# A minibinder for a sigma-70 factor, side chain by side chain

The target was the DNA-directed RNA polymerase sigma-70 factor from Odoribacteraceae.

Target sequence: MFSEDQFMSQINRKETRAFKILFEDFYTPLVIYALRFVEEQSTAEDIVQELITDLWESPNKYASFIAFRSFLYHSVRNRCLNYLKHKEVEKRYISYTMAHANASDEDEQQEIEEEVYRLLFKAIRELPEKCKAVFELHLAGKKNEEIASTLQISILTVKSQKQKALRQLKEKMGNLFYILLFLEII

Starting binder: MLRFSRLLRRILRVIRSLFFISEPPPPEDARAFRQALDLLRRSETAYDRMQRRHGGEFGPPPRR

In silico complex, binder last:
């Protein structure tokens, strides 16, 4: 399991291995968060990459994982809003963004969602290749029979690969996985 | 009170449809999840760009 104290020590020392973890675990959730503000995926990715670059070059040290995570998300939001101001975005959007950005509840909600994204995407990244292949065809709208035909495997094997993926997601996410899938918290 | 964003709810519906519902997910849910997976696949490229930058230069890495 991820050690927050070890990770923070490594971040504060600017160790390459910690920054690899930062990209593996936080890049995608941060970009998804940035897309709430900017339209283009390439822009959102540039903003997150620039943040990480500035973090690498910064002398700042962070007292805890929670403080560091909060810094990442607040920094992304601020950079997105600054980007929009320089792009001369219409007054309508600025007013809308201020209404959402001023709520402290939004920050707490984002912290919860960030952890869910981090754990989920890490688990998906670690799935076996056959599981991923079945998963991608499912996303393309294929039913089990079509997946089986496309991959030239039996329908029983398709179901087996889905079950294997379920077991691995459960192992990586623990009880959170069941809560997310069965209780439909909205 | 937990209130998940539209994106996260779409992602969770896709995962649920994979394991507990025979029918494919709605196209909009599948599209949202594919976009998130695309970002996951691109994370290695972003890491490589930062590594090249540590070779001694300040400024954004080159775009491809």
């Amino acid at each position: 399991m991820f050690s927050e104290d070890q990770f923070m020590s490594q971040i504060n020392r600017k160790e390459t291995r910690a920054f690899k973890i930062l990209f593996e675990d936080f890049y995608t959730p941060l970009v998804i968060y940035a897309l709430r503000f900017v339209e283009e995926q390439s822009t959102a990715e540039d903003i997150v990459q620039e943040l990480i670059t500035d973090l690498w070059e910064s002398p700042n040290k962070y007292a805890s994982f929670i403080a560091f995570r909060s810094f990442l998300y607040h920094s992304v939001r601020n950079r997105c809003l600054n980007y929009l101001k320089h792009k001369e975005v219409e007054k309508r959007y600025i007013s809308y963004t201020m209404a959402h950005a001023n709520a402290s509840d939004e920050d707490e909600q984002q912290e919860i969602e960030e952890e869910v994204y981090r754990l989920l995407f890490k688990a998906i990244r670690e799935l076996p290749e056959k599981c991923k292949a079945v998963f991608e065809l499912h996303l393309a709208g294929k039913k089990n029979e079509e997946i089986a035909s496309t991959l030239q495997i039996s329908i029983l094997t398709v179901k087996s690969q889905k079950q294997k993926a379920l077991r691995q997601l459960k192992e990586k996410m623990g009880n959170l996985f069941y809560i997310l899938l069965f209780l439909e918290i909205i | 009170m937990l209130r998940f964003s539209r994106l996260l709810r779409r992602i969770l519906r896709v995962i649920r449809s994979l394991f507990f519902i025979s029918e494919p997910p709605p196209p909009e849910d599948a599209r949202a999840f594919r976009q998130a997976l695309d970002l996951l696949r691109r994370s290695e490229t972003a890491y490589d760009r930062m590594q090249r930058r540590h070779g001694g230069e300040f400024g954004p890495p080159p775009r491809r």

All the structures and outcomes here came from computational prediction, and none from experiment.

## The surface around target F135 and L139

Let's begin in the binder's first helix, with L to F at position 18. The leucine lay against the target's F135, H138 and K162. This candidate was expected to be a stronger binder, so it became the template, the design on which further mutations were made and judged. Phenylalanine kept those partners, reached target V134, and made hydrogen bonds from its backbone to H138 and K162. The larger ring probably filled this site more completely.

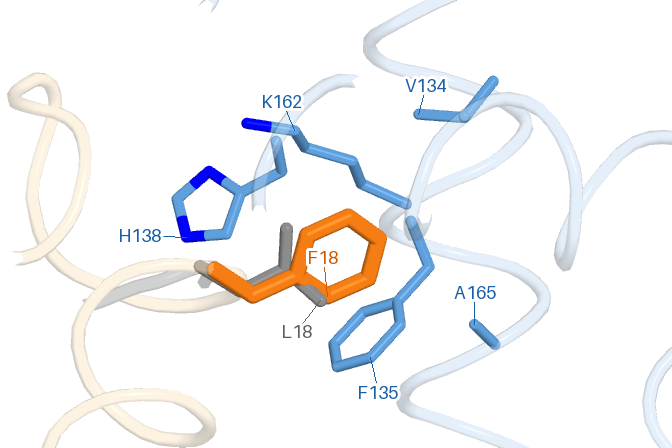
L to F at position 18 beside target V134, F135, H138 and K162, with the old side chain gray, the new one orange and target residues blue. In every panel, a dashed line is a polar contact in that particular model; only those that persist from model to model count as bonds in the text.

Over in the second helix came L to M at position 37, where leucine only grazed target I124, F135, E136 and L139. The modelled interaction held about level, and the template stayed. Methionine met target F121, while binder L40 lost contact with target R125, so the gain and loss may have cancelled.

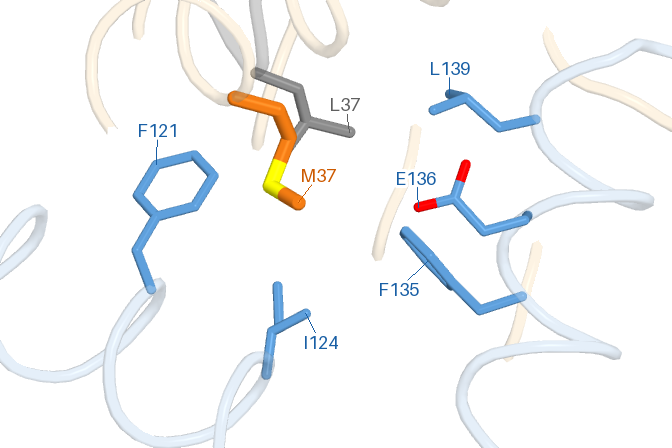
L to M at position 37, with target F121, I124, F135, E136 and L139.

The next candidate paired R to E at position 34 with R to F at position 49. Binder R34 had a salt bridge to target E136, and binder R49 brushed target E45 and Q49. The predicted effect was neutral, and neither mutation was kept. The glutamate just reached target L139, and the phenylalanine found no lasting partner. Compensation may have come from elsewhere: binder R9 gained a salt bridge to target E184, and binder R16 a hydrogen bond to the backbone of target L181.

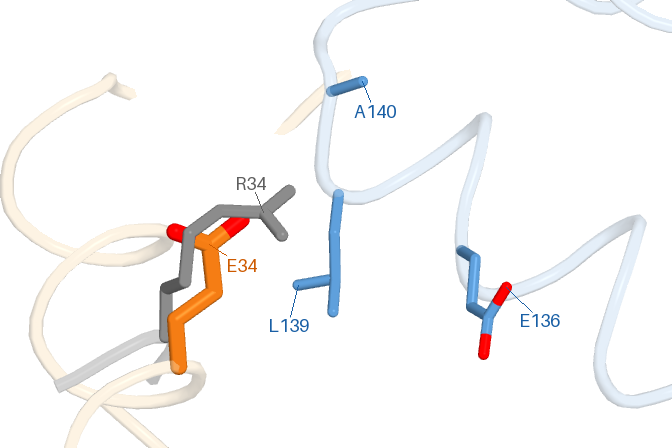
R to E at position 34, with target E136, L139 and A140.

## The binder's helices and flanking loops

Now consider R to P at position 13, in the first helix, together with R to K at position 63, in the tail. Binder R13 had only faint contact with target E184, and binder R63 had no stable partner. The modelled interaction got far weaker, and the pair was dropped. Neither new residue held on to the target, so contacts hardly explained the result. Proline was the likely cause, since it lacks the backbone hydrogen a helix relies on, but it was never tested alone.

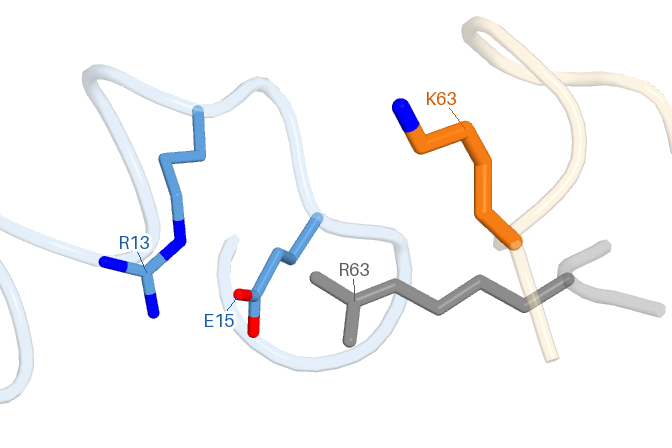
R to K at binder position 63, with the target's own R13 and E15.

What about S to D at position 22, with F to M at position 33? The serine, in the loop between the helices, had no regular contact. The phenylalanine, in the second helix, rested on target I124, F135 and L139. Here the predicted effect was positive, and both mutations entered the template. Aspartate settled against target N144 and hydrogen-bonded to its backbone, while methionine kept F135 and L139 but not I124. Binder R16 also bonded to the backbone of target L181, and binder F4 left target E113. A new anchor for the loop was a plausible reason, although the two mutations could not be separated.

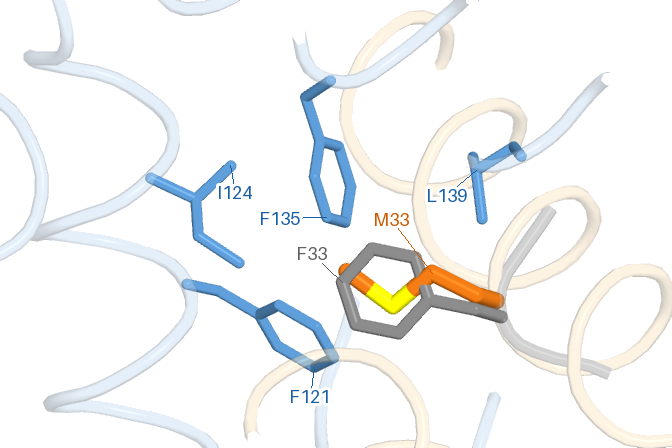
F to M at position 33, with target F121, I124, F135 and L139.

Further along the second helix came L to K at position 39 and E to D at position 44. The leucine touched target T28, V31 and E45, while the glutamate skimmed target R125. This one was expected to be a weaker binder and was set aside. Lysine retained only T28, adding a backbone hydrogen bond to it, and aspartate still only skimmed R125. Binder R34 also stopped packing against target L139, and binder Y47 against target F19. A charged side chain may have suited the partly nonpolar patch around target V31 poorly.

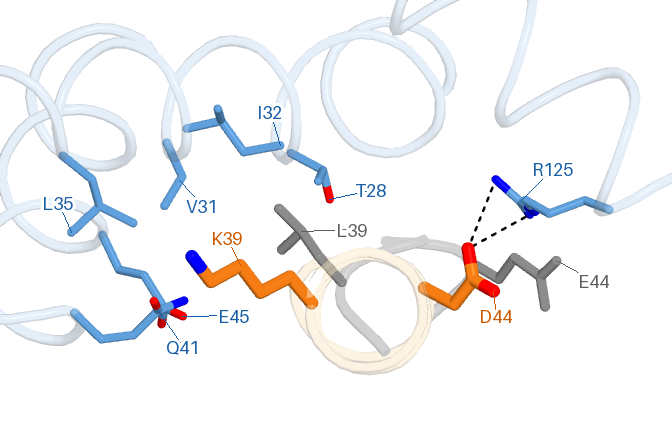
L to K at position 39 and E to D at position 44, with target T28, V31, Q41, E45 and R125.

Then we had F to K at position 4, in the opening loop, and A to K at position 46, in the second helix. The phenylalanine leaned on target L180, the alanine on target F23 and Y27. Predicted binding was about the same, leaving the template as it was. Binder K4 touched target L183 and bonded to its backbone. Binder K46 kept both aromatic partners and hydrogen-bonded to target Q49. Other contacts appeared too, but binder S5 and L8 lost their hold on target E113, which suggested an even trade.

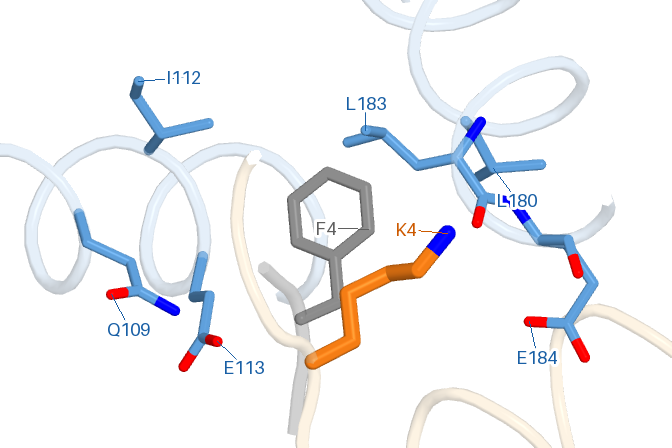
F to K at position 4, with target I112, E113, L180 and L183.

Another candidate combined S to A at position 5 with L to V at position 37. The serine's side chain hydrogen-bonded to target E113 and Y117, and its backbone to E113. The leucine now sat against target F135. Little changed in the modelled interaction, and the pair went no further. Alanine kept only the backbone bond, valine scarcely reached F135, and several contacts shifted elsewhere. Apparently, neither the serine's hydroxyl nor the leucine's reach was essential.

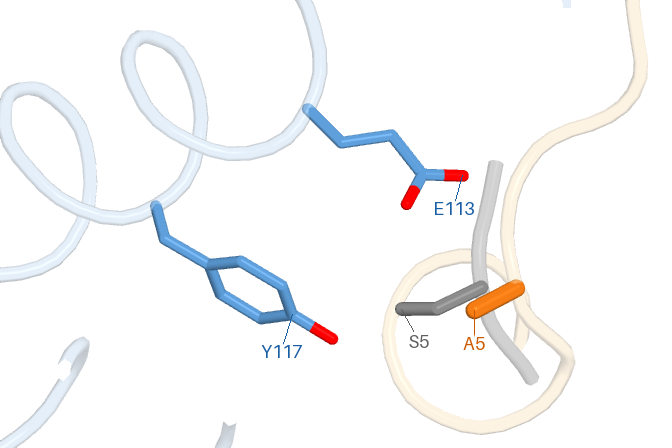
S to A at position 5, with target E113 and Y117.

## The patches around target L120, V31 and V116

Next, take I to L at position 15 and L to I at position 39, one in each helix. Binder I15 contacted target L120, F177 and L181, and binder L39 contacted target T28, V31 and E45. The modelled interaction got stronger, and this became the template. The new leucine lay against target L120 and F135, and the new isoleucine against target Y27, T28, V31 and Q41. These side chains share a size and differ in branching, so shape probably mattered, at either position or both.

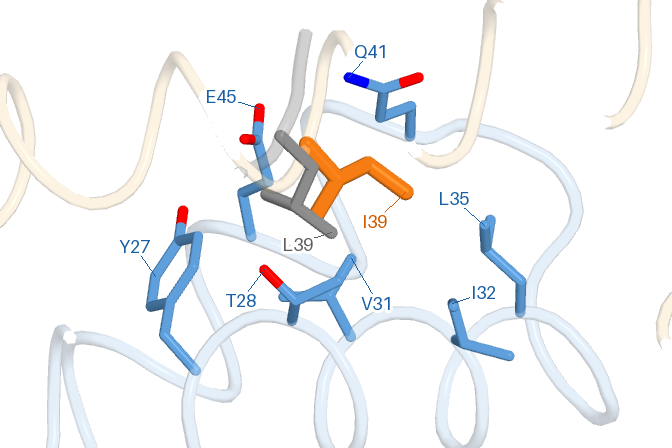
L to I at position 39, with target Y27, T28, V31, Q41 and E45.

Near the binder's N-terminus came L to I at position 2 and L to F at position 8. Binder L2 lightly touched target Q109 and I112. Binder L8, in the first helix, lay across target E113, V116 and Y117, with a backbone hydrogen bond to Y117. The predicted effect was negligible, so both leucines stayed. Isoleucine made firmer contact with Q109, and phenylalanine reproduced the contacts of L8. Unlike at position 18, the ring found no new partner, perhaps explaining why its bulk brought no evident benefit.

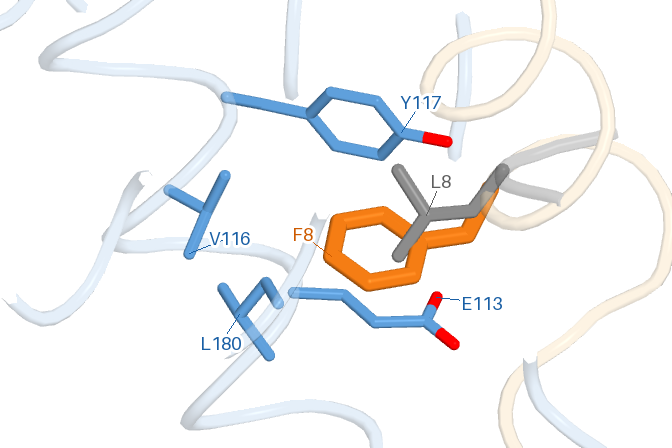
L to F at position 8, with target E113, V116, Y117 and L180.

## The sites around target N144, Y27 and L166

Back in the connecting loop, D to A at position 22 was paired with S to G at position 43, in the second helix. The aspartate contacted target K143 and N144 and bonded to the N144 backbone. The serine touched target Y27 and hydrogen-bonded to target R125. The predicted effect was negative, and the template stood. Both hydrogen bonds vanished, leaving alanine grazing K143 and glycine grazing target F23 and Y27. Some packing was lost in both helices as well. Either missing bond could have mattered, as could glycine's tendency to loosen a helix.

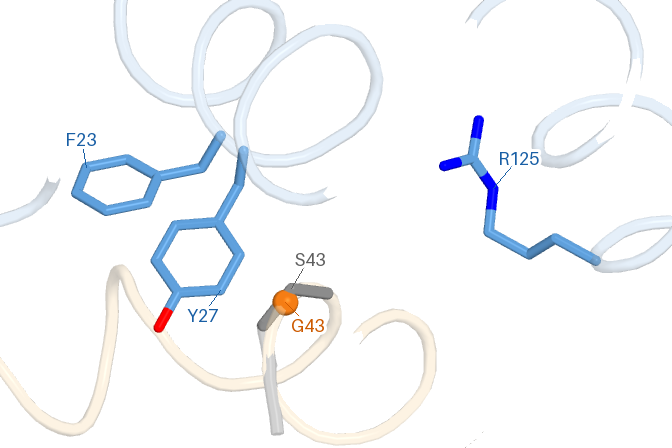
S to G at position 43, with target F23, Y27 and R125.

Now picture F to Y at position 19, with P to R at position 61. The phenylalanine, in the first helix, nestled among target A165, L166, L169 and F177, while the proline in the tail had no consistent contact. The result was expected to be a weaker binder and was not carried forward. Tyrosine kept the same neighbours, arginine brushed target W56, and binder I11 lost target F121. One reading was that a hydroxyl was costly to bury in so nonpolar a pocket, though the tail mutation could have contributed.

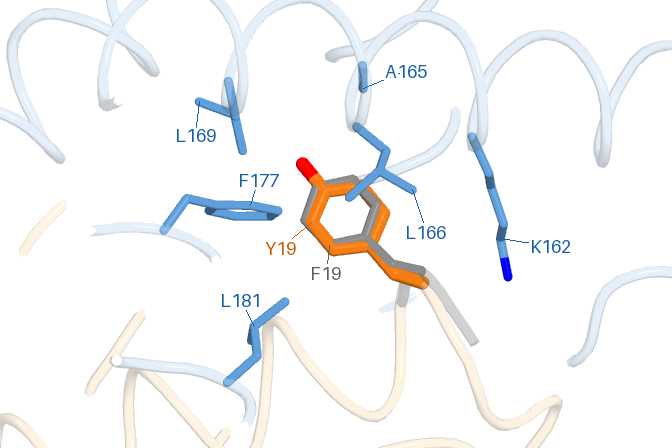
F to Y at position 19, with target A165, L166, L169 and F177.

The following candidate carried D to N at position 22 and L to M at position 40. The aspartate held target K143 and N144, and the leucine, in the second helix, touched target T28, F121 and R125. In the model, binding came out much the same, and neither was adopted. Asparagine preserved the bond to the N144 backbone, gave up K143 and bonded to target E145. Methionine exchanged T28 for target I124, and binder R41 gained a salt bridge to target E136. This hinted that hydrogen bonding mattered more than charge at position 22.

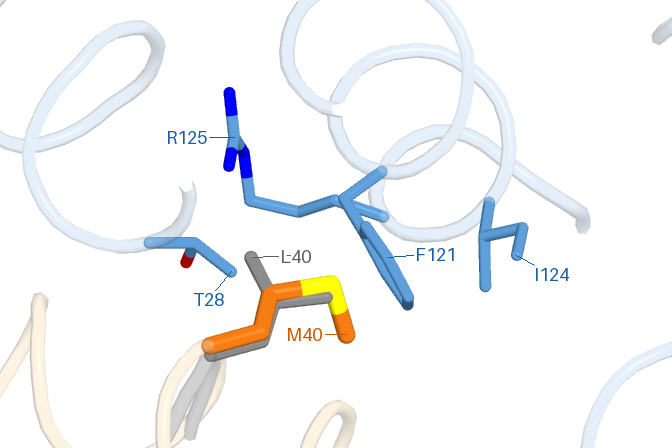
L to M at position 40, with target T28, F121, I124 and R125.

## The connecting loop and target Q109 and Q41

P to S at position 26 came alone, at a loop site with no persistent target contact. The modelled interaction was essentially unchanged, and the proline remained. Serine found no partner either, and binder I11 lost target F121 at no apparent cost. The loop seemed not to need proline's rigidity here.

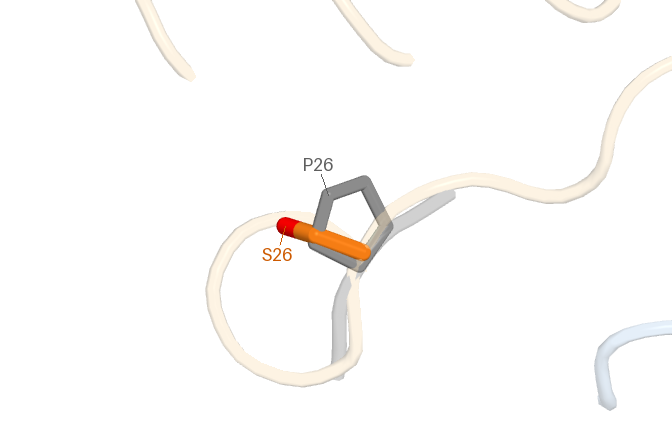
P to S at position 26, with no target residue near enough to draw.

Then came R to K at position 3 and D to L at position 38. The arginine, in the opening loop, bonded through its backbone to target Q109. The aspartate, in the second helix, hydrogen-bonded to target Q41. This candidate was expected to bind about as well as the template, which was retained. Lysine kept the backbone bond, which needs no particular side chain. Leucine hardly reached Q41, suggesting that the aspartate's bond had contributed little.

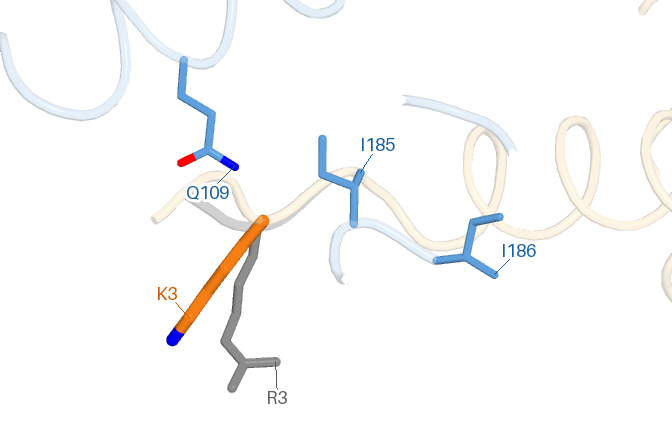
R to K at position 3, with target Q109, I185 and I186.

## The whole interface

The best design overall carried L to F at position 18, S to D at position 22, F to M at position 33, I to L at position 15 and L to I at position 39. It was expected to be a far stronger binder than the start, and its interface was predicted with confidence.

Its sequence was: MLRFSRLLRRILRVLRSFFFIDEPPPPEDARAMRQALDILRRSETAYDRMQRRHGGEFGPPPRR

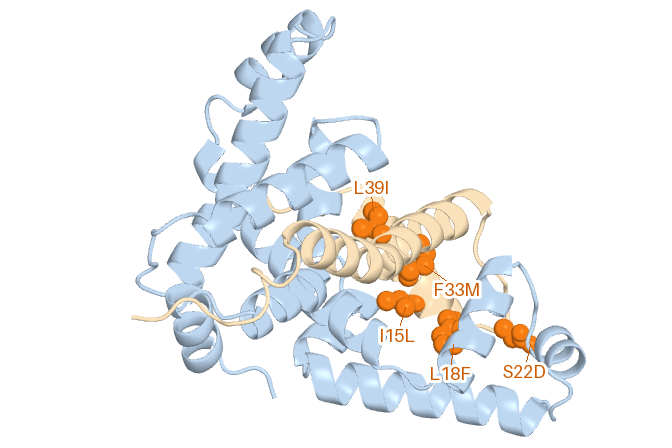
The whole final complex, with the target pale blue, the binder pale orange and side chains that differ from the start as orange spheres.

So what did this target want? In the binder's first helix, the predictions favored a nonpolar face: L15 against target L120 and F135, F18 against target V134, F135, H138 and K162, and F19 in the pocket around target L166. Only F18 was shown to help on its own. In the second helix, they favored M33 against target F135 and L139, and a branched, nonpolar I39 against target Y27, T28 and V31. Polar anchors completed the picture, with D or N at position 22 bonding to the backbone of target N144, and binder S43 bonding to target R125.

The things to avoid all came from paired mutations, so each remained an inference. The predictions favored keeping proline out of the first helix, a hydroxyl off the ring at position 19 and lysine away from position 39, and keeping side chains that could hydrogen-bond at positions 22 and 43.